The starting design is an 82-residue helical minibinder modelled against CmpD, the ATP-binding protein of a bacterial bicarbonate transporter. All structures and binding outcomes described here are computational predictions, not measurements.

Target sequence: MIPIVQFEDVSKVFFKGATPIQALGRMSLTVRTGELLAVVGPSGCGKSTLLNMAAGLMKPGTGSIRYKGQAVMGANTQVAYVTQKDNLLPWRTVEQNVRLPLEMGAHRLLPETEKRARVARYIQMVGLAGFEHHYPKELSGGMRKRAQMARSLVYEPDTLLMDEPFGALDAQLKLALQAELLKTWEGSGKTLIFVTHDLTEAISLADRVVVMSGRPGRITAIADIRLPRPRDVFHIRFQPEFGVYFEELWAALKQDAPAGEDRK

Starting binder sequence: MDLLEELKIFFGAFILELLNHFGLSEEGKKLLEEYLQFEDYVESVIEEFGIEDEEDKEIVEDFLKNFKKDFPDSFDDFFEKF

In silico complex, binder last:
């Protein structure tokens, strides 16, 4: 096993006014290189806090985070992070937003035709073909999220963090996007960590599902999902083994002790 | 988490995406500053966060104004300043 992200005895407290709220109890988690890892749990249990720490956008209260063996001391510029709220530039079209990471650094030197082809490919991947010239205000929330995802994918990052990436999508689009994501990521050696409240998404996509629960947030279970790859997200939920995983994870979520009160 | 901390995470993630491959070169800083000067961006952030309270709108406006005025030299500076 080759670790890529290591949470080492991390905890976190936030404040609501003067009132402390323990967001994470002390916890440790190791994410493997090339792994598709899902984190599930109730709202407010600290799922996004883990992503924020891995990205170096939030310091732990105690403990440490390592990325590729190095302590994460500030922003982790080696990861891409698709946040729950979209951050599209409103004066740019879909195409211009998706292209943005290719306008800087080594990717700036790519031939213009190659940049256009890559942008078009990822726009098509996320189901936005035909909307290339639309501005964000002309898009639904789900369309904006998909445009944001395409922008984060266009430079083909080795590690991608995603916060509720499928939540605003209808069922057909959700499955189509999940299928395209697996087609790109399965066997690539790249790492994906995503948080979701949907057990079906977690079991369909992930190699492991981490169950978080409670206040403070704690890891209550980790399930290895041994459904064979390549996975067919359109039919995987009808496999008998899928139901066994679903029941196990659902039970783990239901064993959540009553959330700690704001005061704890 | 309070609104200011949410803005830091939101904006920090965007900066990470832009700077993932290049660091904070002078070219990168200039491009980022130019992109963040547009008034439409303030309204877009207010809408995305679902902000209706005028006090919270001022928090967003002040955050972006201070970022534009005092563009950080590093991500560590970013999170210390904002």
């Amino acid at each position: 096993m080759i670790p890529i992200v290591q949470f080492e005895d991390v905890s976190k407290v936030f404040f609501k006014g003067a009132t402390p709220i323990q967001a994470l109890g002390r916890m440790s988690l190791t994410v493997r290189t090339g792994e598709l890892l899902a984190v599930v749990g109730p709202s407010g249990c600290g799922k996004s806090t883990l992503l924020n720490m891995a990205a170096g956008l939030m310091k732990p209260g105690t403990g440490s985070i390592r990325y590729k063996g190095q302590a994460v001391m500030g922003a982790n510029t080696q990861v891409a992070y698709v946040t729950q709220k979209d951050n599209l530039l409103p004066w740019r079209t879909v195409e211009q937003n998706v292209r943005l990471p290719l306008e800087m650094g080594a990717h700036r030197l790519l031939p213009e035709t190659e940049k256009r082809a890559r942008v078009a490919r990822y726009i098509q991947m996320v189901g936005l073909a035909g909307f290339e010239h639309h501005y964000p205000k002309e898009l639904s929330g789900g369309m904006r999220k998909r445009a944001q995802m395409a922008r984060s994918l266009v430079y083909e990052p080795d590690t991608l963090l995603m916060d509720e990436p499928f939540g605003a999508l209808d069922a057909q689009l959700k499955l189509a996007l999940q299928a395209e994501l697996l087609k790109t990521w399965e066997g690539s050696g790249k790492t994906l960590i995503f948080v979701t409240h949907d057990l079906t998404e977690a079991i369909s996509l992930a190699d492991r599902v981490v169950v978080m629960s409670g206040r403070p947030g704690r890891i209550t279970a980790i399930a290895d999902i041994r459904l064979p790859r390549p996975r067919d997200v359109f039919h995987i939920r009808f496999q008998p083994e899928f139901g066994v995983y679903f029941e196990e994870l659902w039970a783990a979520l239901k064993q959540d002790a009553p959330a700690g009160e704001d005061r704890k | 988490m309070d609104l200011l901390e949410e803005l830091k995470i939101f904006f920090g993630a965007f900066i990470l995406e832009l700077l993932n491959h290049f660091g904070l070169s002078e070219e990168g800083k200039k491009l980022l500053e130019e992109y963040l000067q547009f008034e439409d961006y303030v309204e877009s952030v207010i809408e995305e966060f679902g902000i209706e309270d005028e006090e919270d709108k001022e928090i967003v406006e002040d955050f972006l104004k201070n970022f534009k005025k005092d563009f950080p030299d590093s991500f560590d500076d970013f999170f210390e300043k904002f």

Helix 1 of the binder lies across the target surface. Its I9 meets target N52, L57 and M58, F10 rests on K85, D86 and N87, and F14 covers N87 and L89. Further along, binder L16 sits against target A75, N76 and T77, and E17 forms a salt bridge with R151. In the following loop, binder N20 and H21 lie beside target Y155, and F22 touches M104. Binder E27 pairs with target R108, while Y35 and F38 flank W91. From helix 3, binder E48 and F49 both reach target K85, and F79 of helix 5 contacts L57. This design is the first parent sequence, and a mutant replaces its parent only when the calculation favors it.

The mutation E48Y is expected to reduce affinity sharply. In the parent sequence, binder E48 lies along target K85, hydrogen bonds to the backbone of D86 and forms a salt bridge with R144, although it also sits near the negative charge of D86. The tyrosine mutant has no reliable modelled position on the target, so its contacts cannot be described. A plausible inference is that this charged patch accommodates a flexible, charged side chain more readily than a bulky neutral ring. E48 is retained.

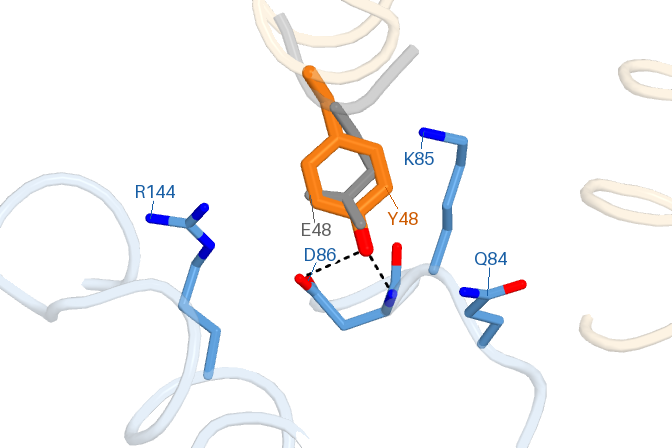
Binder mutation E48Y near target Q84, K85, D86 and R144, with the old side chain in gray, the new one in orange and target residues in blue. Here and below, any dashes link polar atoms that lie close in one sampled model; the discussion ignores those that don't recur across predictions.

For F10Y/D40G, predicted binding is essentially unchanged. Tyrosine at binder position 10 keeps the ring against target K85 and N87 and makes a hydrogen bond to the backbone of D86. Position 40, in helix 3, has no persistent target contact as either aspartate or glycine. Binder M1 also comes to touch target F14. The new hydrogen bond brings no evident benefit, perhaps because it only repays the cost of removing water from the hydroxyl group. Neither mutation is kept.

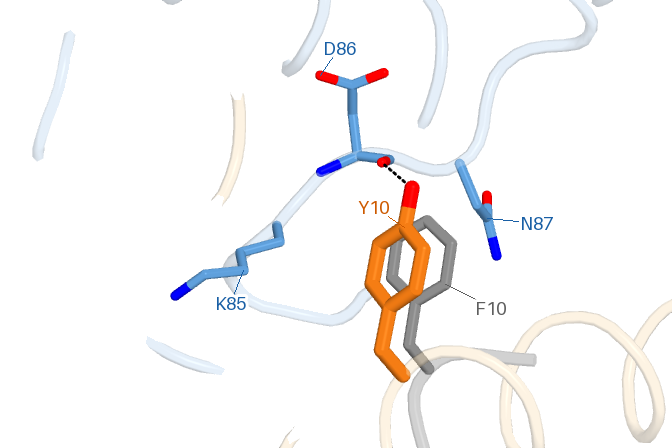
Binder mutation F10Y with target K85, D86 and N87.

The double mutant G12V/L18R is strongly disfavored by the calculation. Both positions lie in helix 1, where binder G12 only grazes target L57 and L18 makes no lasting contact with the target. The mutant cannot be placed with confidence. Valine may crowd a space that glycine leaves open, and arginine may be ill suited to the nearby nonpolar target residues L100, P101 and M104 or to the positive charge of R151. Either could account for the result, and the two effects cannot be separated. The parent sequence stands.

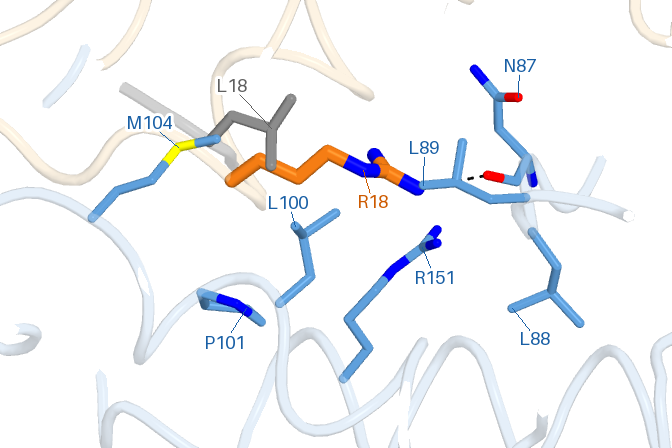
Binder mutation L18R with target N87, L88, L89, L100, P101, M104 and R151.

On its own, D40G has a neutral predicted effect. Neither side chain at this binder position engages the target consistently, so little is lost at the interface by removing the aspartate. The result also suggests that F10Y was close to neutral in the earlier pair, rather than a gain masked by the glycine. D40G is not carried forward.

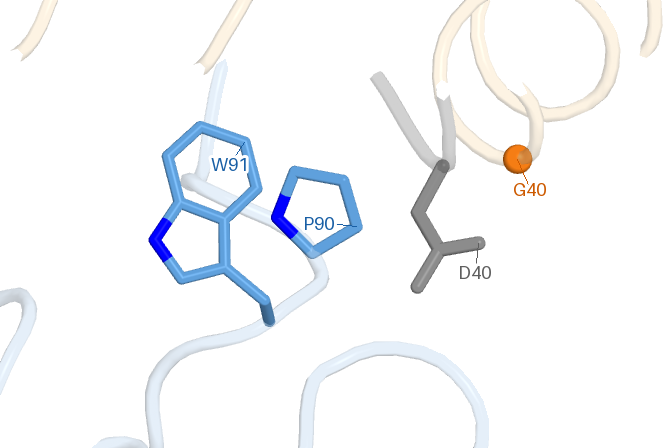
Binder mutation D40G with target P90 and W91.

The predicted effect of F49Y is negative. Binder F49 rests against target K85, whose side chain offers a hydrocarbon stem to a nonpolar ring. Tyrosine differs only by a hydroxyl group, yet the model no longer settles on a dependable binding arrangement. The site may be sensitive to both shape and polarity, whether against K85 or within the binder's own fold. Phenylalanine stays in place.

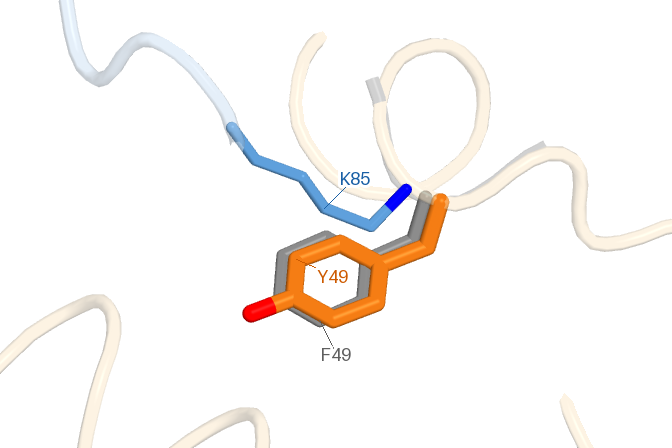
Binder mutation F49Y with target K85.

H21N is favored by the calculation. In the loop after helix 1, binder H21 leans on target Y155, whereas the asparagine lies against Q78 and its backbone hydrogen bonds to the backbone of T77. Other contacts shift as well. Binder L18 now reaches target M104, and Y41 touches and hydrogen bonds to N87. In exchange, binder N20 gives up its hydrogen bonds to the backbone of target T77 and V79, and E17 loses its close packing with R151. Asparagine readily adopts turn conformations, so the gain may reflect a loop that lets the neighboring helices seat better. The H21N mutant becomes the parent sequence.

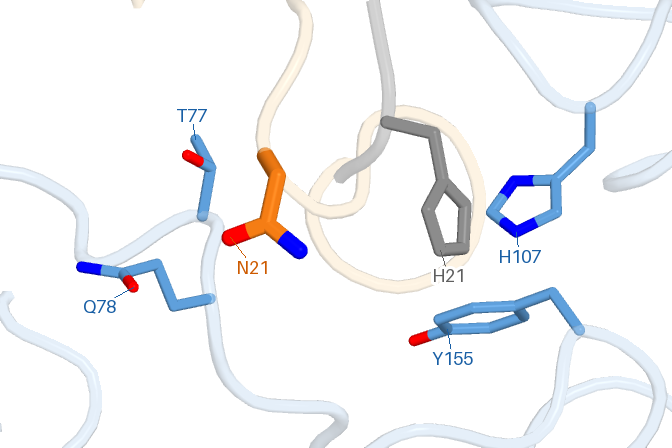
Binder mutation H21N with target T77, Q78, H107 and Y155.

Adding S44F leaves expected affinity about where it was. Binder S44, in helix 3, touches target P90, and the larger phenylalanine extends this contact to N87. Binder L31 also gains contact with target L100, and F38 with P90. However, binder Y35 loses its hydrogen bond and packing with target R92, and Y41 no longer packs against N87. These gains and losses appear to cancel, showing that a larger contact surface at one position need not help the whole interface. The mutation is not adopted.

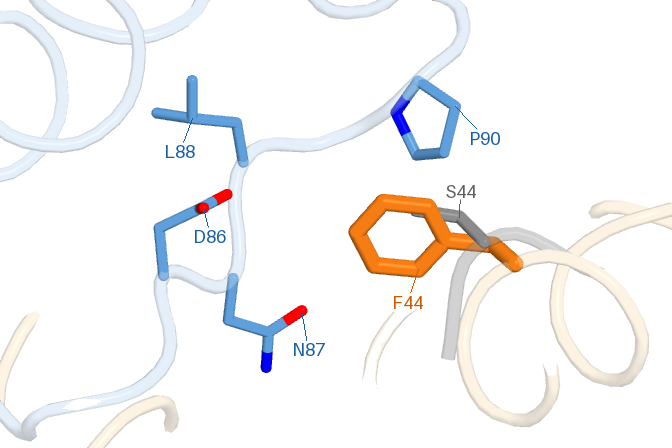
Binder mutation S44F with target D86, N87, L88 and P90.

The calculation finds little difference between F11L/N20S and the parent sequence. Binder position 11 only brushes target N87, whether it holds phenylalanine or leucine. At position 20, asparagine lies against target Y155, while the shorter serine makes just glancing contact with T77, H107 and Y155. Neither original side chain seems essential in this background, although the mutations were assessed only together. Both are set aside.

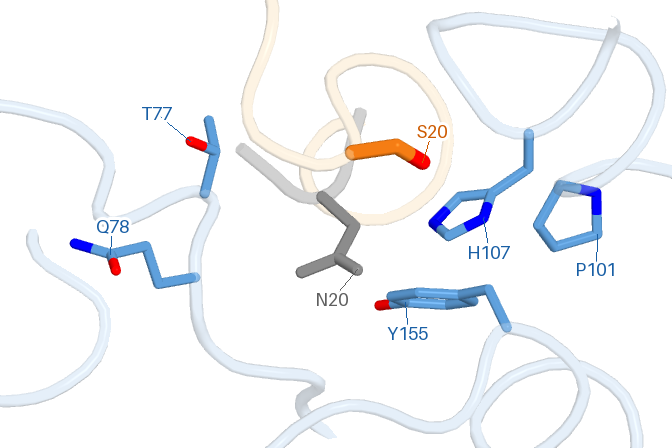
Binder mutation N20S with target T77, Q78, P101, H107 and Y155.

With E6D, predicted binding again shows no real change. Binder E6, early in helix 1, makes marginal contact with target K85, and the shorter aspartate has no regular contact at all. The negative charge is preserved, and the lost contact was probably too weak to matter. The parent sequence still carries H21N alone.

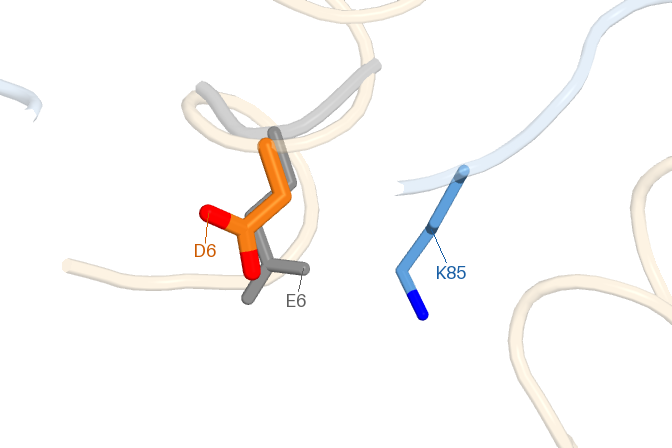
Binder mutation E6D with target K85.

The F49I mutant is much less likely to bind, by the model. Isoleucine replaces the binder ring that lies against target K85, and no trustworthy complex emerges. Because isoleucine is also nonpolar, hydrophobicity alone is evidently insufficient. Taken with F49Y, the result suggests that the position needs the flat, unsubstituted ring of phenylalanine, which is retained.

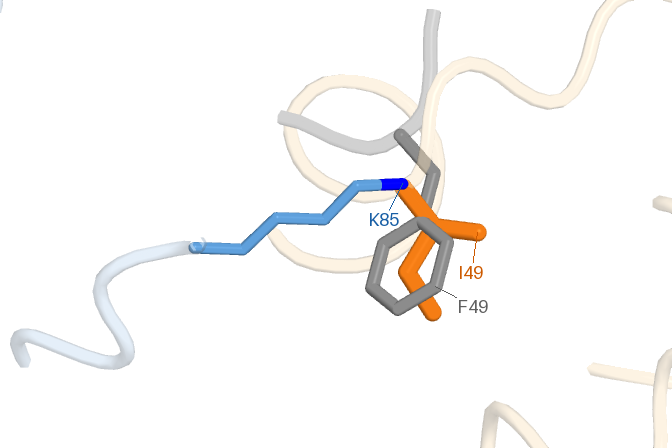
Binder mutation F49I with target K85.

Predicted binding is reduced by L16F. In the parent sequence, binder L16 fits against target L57 and T77, and with phenylalanine the placement of the binder becomes uncertain. The larger, more rigid ring may not fit the space that leucine occupies and could push helix 1 away from the surface. The mutation is dropped.

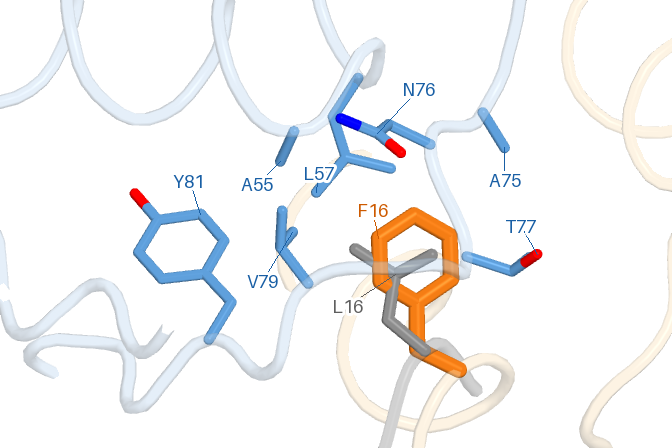
Binder mutation L16F with target A55, L57, A75, N76, T77, V79 and Y81.

The pair L18M/F38R is expected to enhance affinity substantially. Binder L18 contacts target L100 and M104, and methionine keeps both while also reaching P101. Its flexible, unbranched side chain may follow this nonpolar patch more closely, a reading consistent with the poor result for the mutant carrying arginine here. At binder position 38, arginine lies against target W91 as phenylalanine did, and its positive charge could interact favorably with the indole ring. Elsewhere, binder M1 gains contact with target F14, and F22 with H107. Neither mutation was examined alone, so the improvement belongs to the pair. Both join H21N in the new parent sequence.

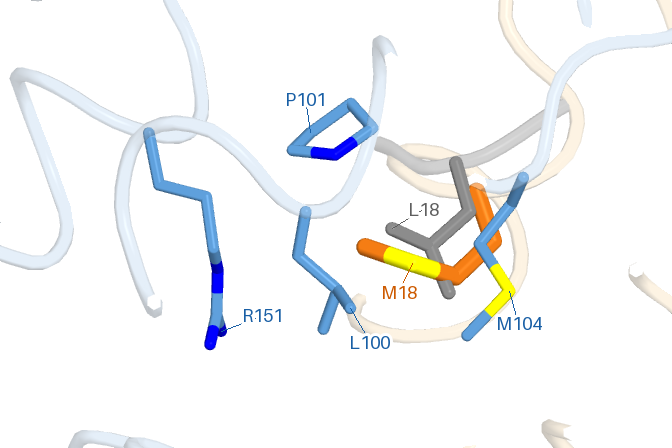
Binder mutation L18M with target L100, P101, M104 and R151.

Y35E has a negative predicted effect. From helix 2, binder Y35 spans target L89, W91 and M104 and hydrogen bonds to R92. Glutamate stays against W91, hydrogen bonds to it and forms a salt bridge with R92, but it no longer reaches L89 or M104. Binder D40 also loses contact with target P90, while N20 gains a hydrogen bond to H107. The new polar interactions apparently fail to make up for the nonpolar surface that the ring covered. Y35 is kept.

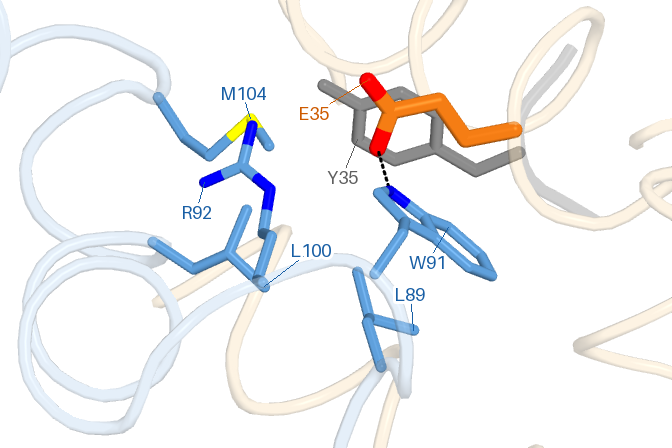
Binder mutation Y35E with target L89, W91, R92, L100 and M104.

The calculation heavily disfavors L32A. Binder L32, also in helix 2, presses against target M104, which alanine scarcely reaches. Binder F22 loses its packing with target H107, and new contacts of L16 with A75 and of N20 with H107 do not compensate. The truncation probably leaves a gap in the nonpolar cluster around M104, and it may also loosen the binder's own helical packing. The parent sequence is unchanged.

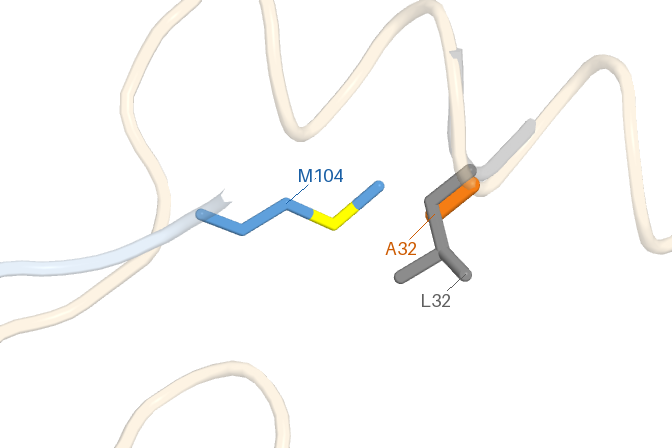
Binder mutation L32A with target M104.

The F10I/E48R mutant is less likely to bind, according to the model. Isoleucine at binder position 10 touches target T83 and N87 but gives up the contacts that the ring made with K85 and D86. In the parent sequence, binder E48 lies along K85 and hydrogen bonds to the backbone of D86, though its earlier salt bridge with R144 is no longer seen. Arginine loses these contacts and forms a salt bridge with D86, but now sits near the like charge of R144. The charge reversal thus exchanges one repulsion for another. Binder E6 gains a salt bridge with target K85, L16 shifts from L57 to A75, Y41 replaces D40 against P90, and M1 leaves F14. Either mutation may be responsible for the decline, and neither is kept.

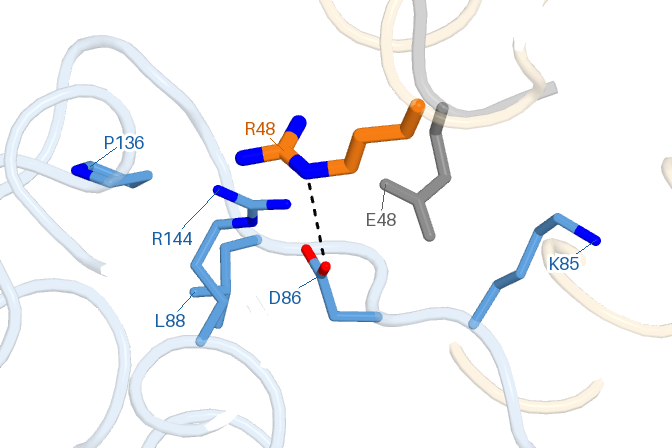
Binder mutation E48R with target K85, D86, L88, P136 and R144.

The best design overall is L18M/H21N/F38R. Its predicted binding is greatly improved over the starting design, and its interface is modelled with confidence.

Final binder sequence: MDLLEELKIFFGAFILEMLNNFGLSEEGKKLLEEYLQREDYVESVIEEFGIEDEEDKEIVEDFLKNFKKDFPDSFDDFFEKF

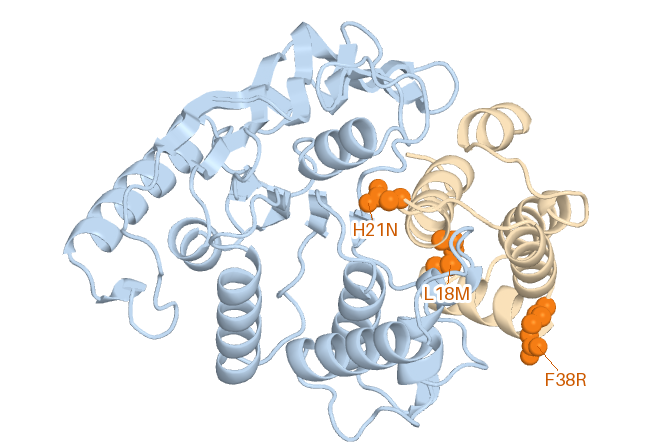
The final complex, with the target in pale blue, the binder in pale orange and the side chains that differ from the start as orange spheres.

The predictions favor a binder that covers the nonpolar patch of target L100, P101 and M104 with methionine at position 18 and a full-sized leucine at 32. Next to it, target L89 and W91 suit the aromatic Y35, with R38 against W91, although the benefits of M18 and R38 are established only as a pair. Around target K85 to N87, the model prefers phenylalanine at binder position 49, and it supports keeping glutamate at 48 and an aromatic ring at 10. Leucine at 16 suits target L57 and T77, and asparagine at 21 suits the loop at T77 and Q78. Binder F14 and the salt bridges from E17 to target R151 and from E27 to R108 also belong to the modelled interface, but were not varied. Binder positions 6, 11, 20, 40 and 44 tolerated the substitutions tried. The calculations argue against new rings at 16 or 48, tyrosine or isoleucine at 49, truncation at 32, the combinations G12V/L18R and F10I/E48R, and trading the ring at 35 for a salt bridge.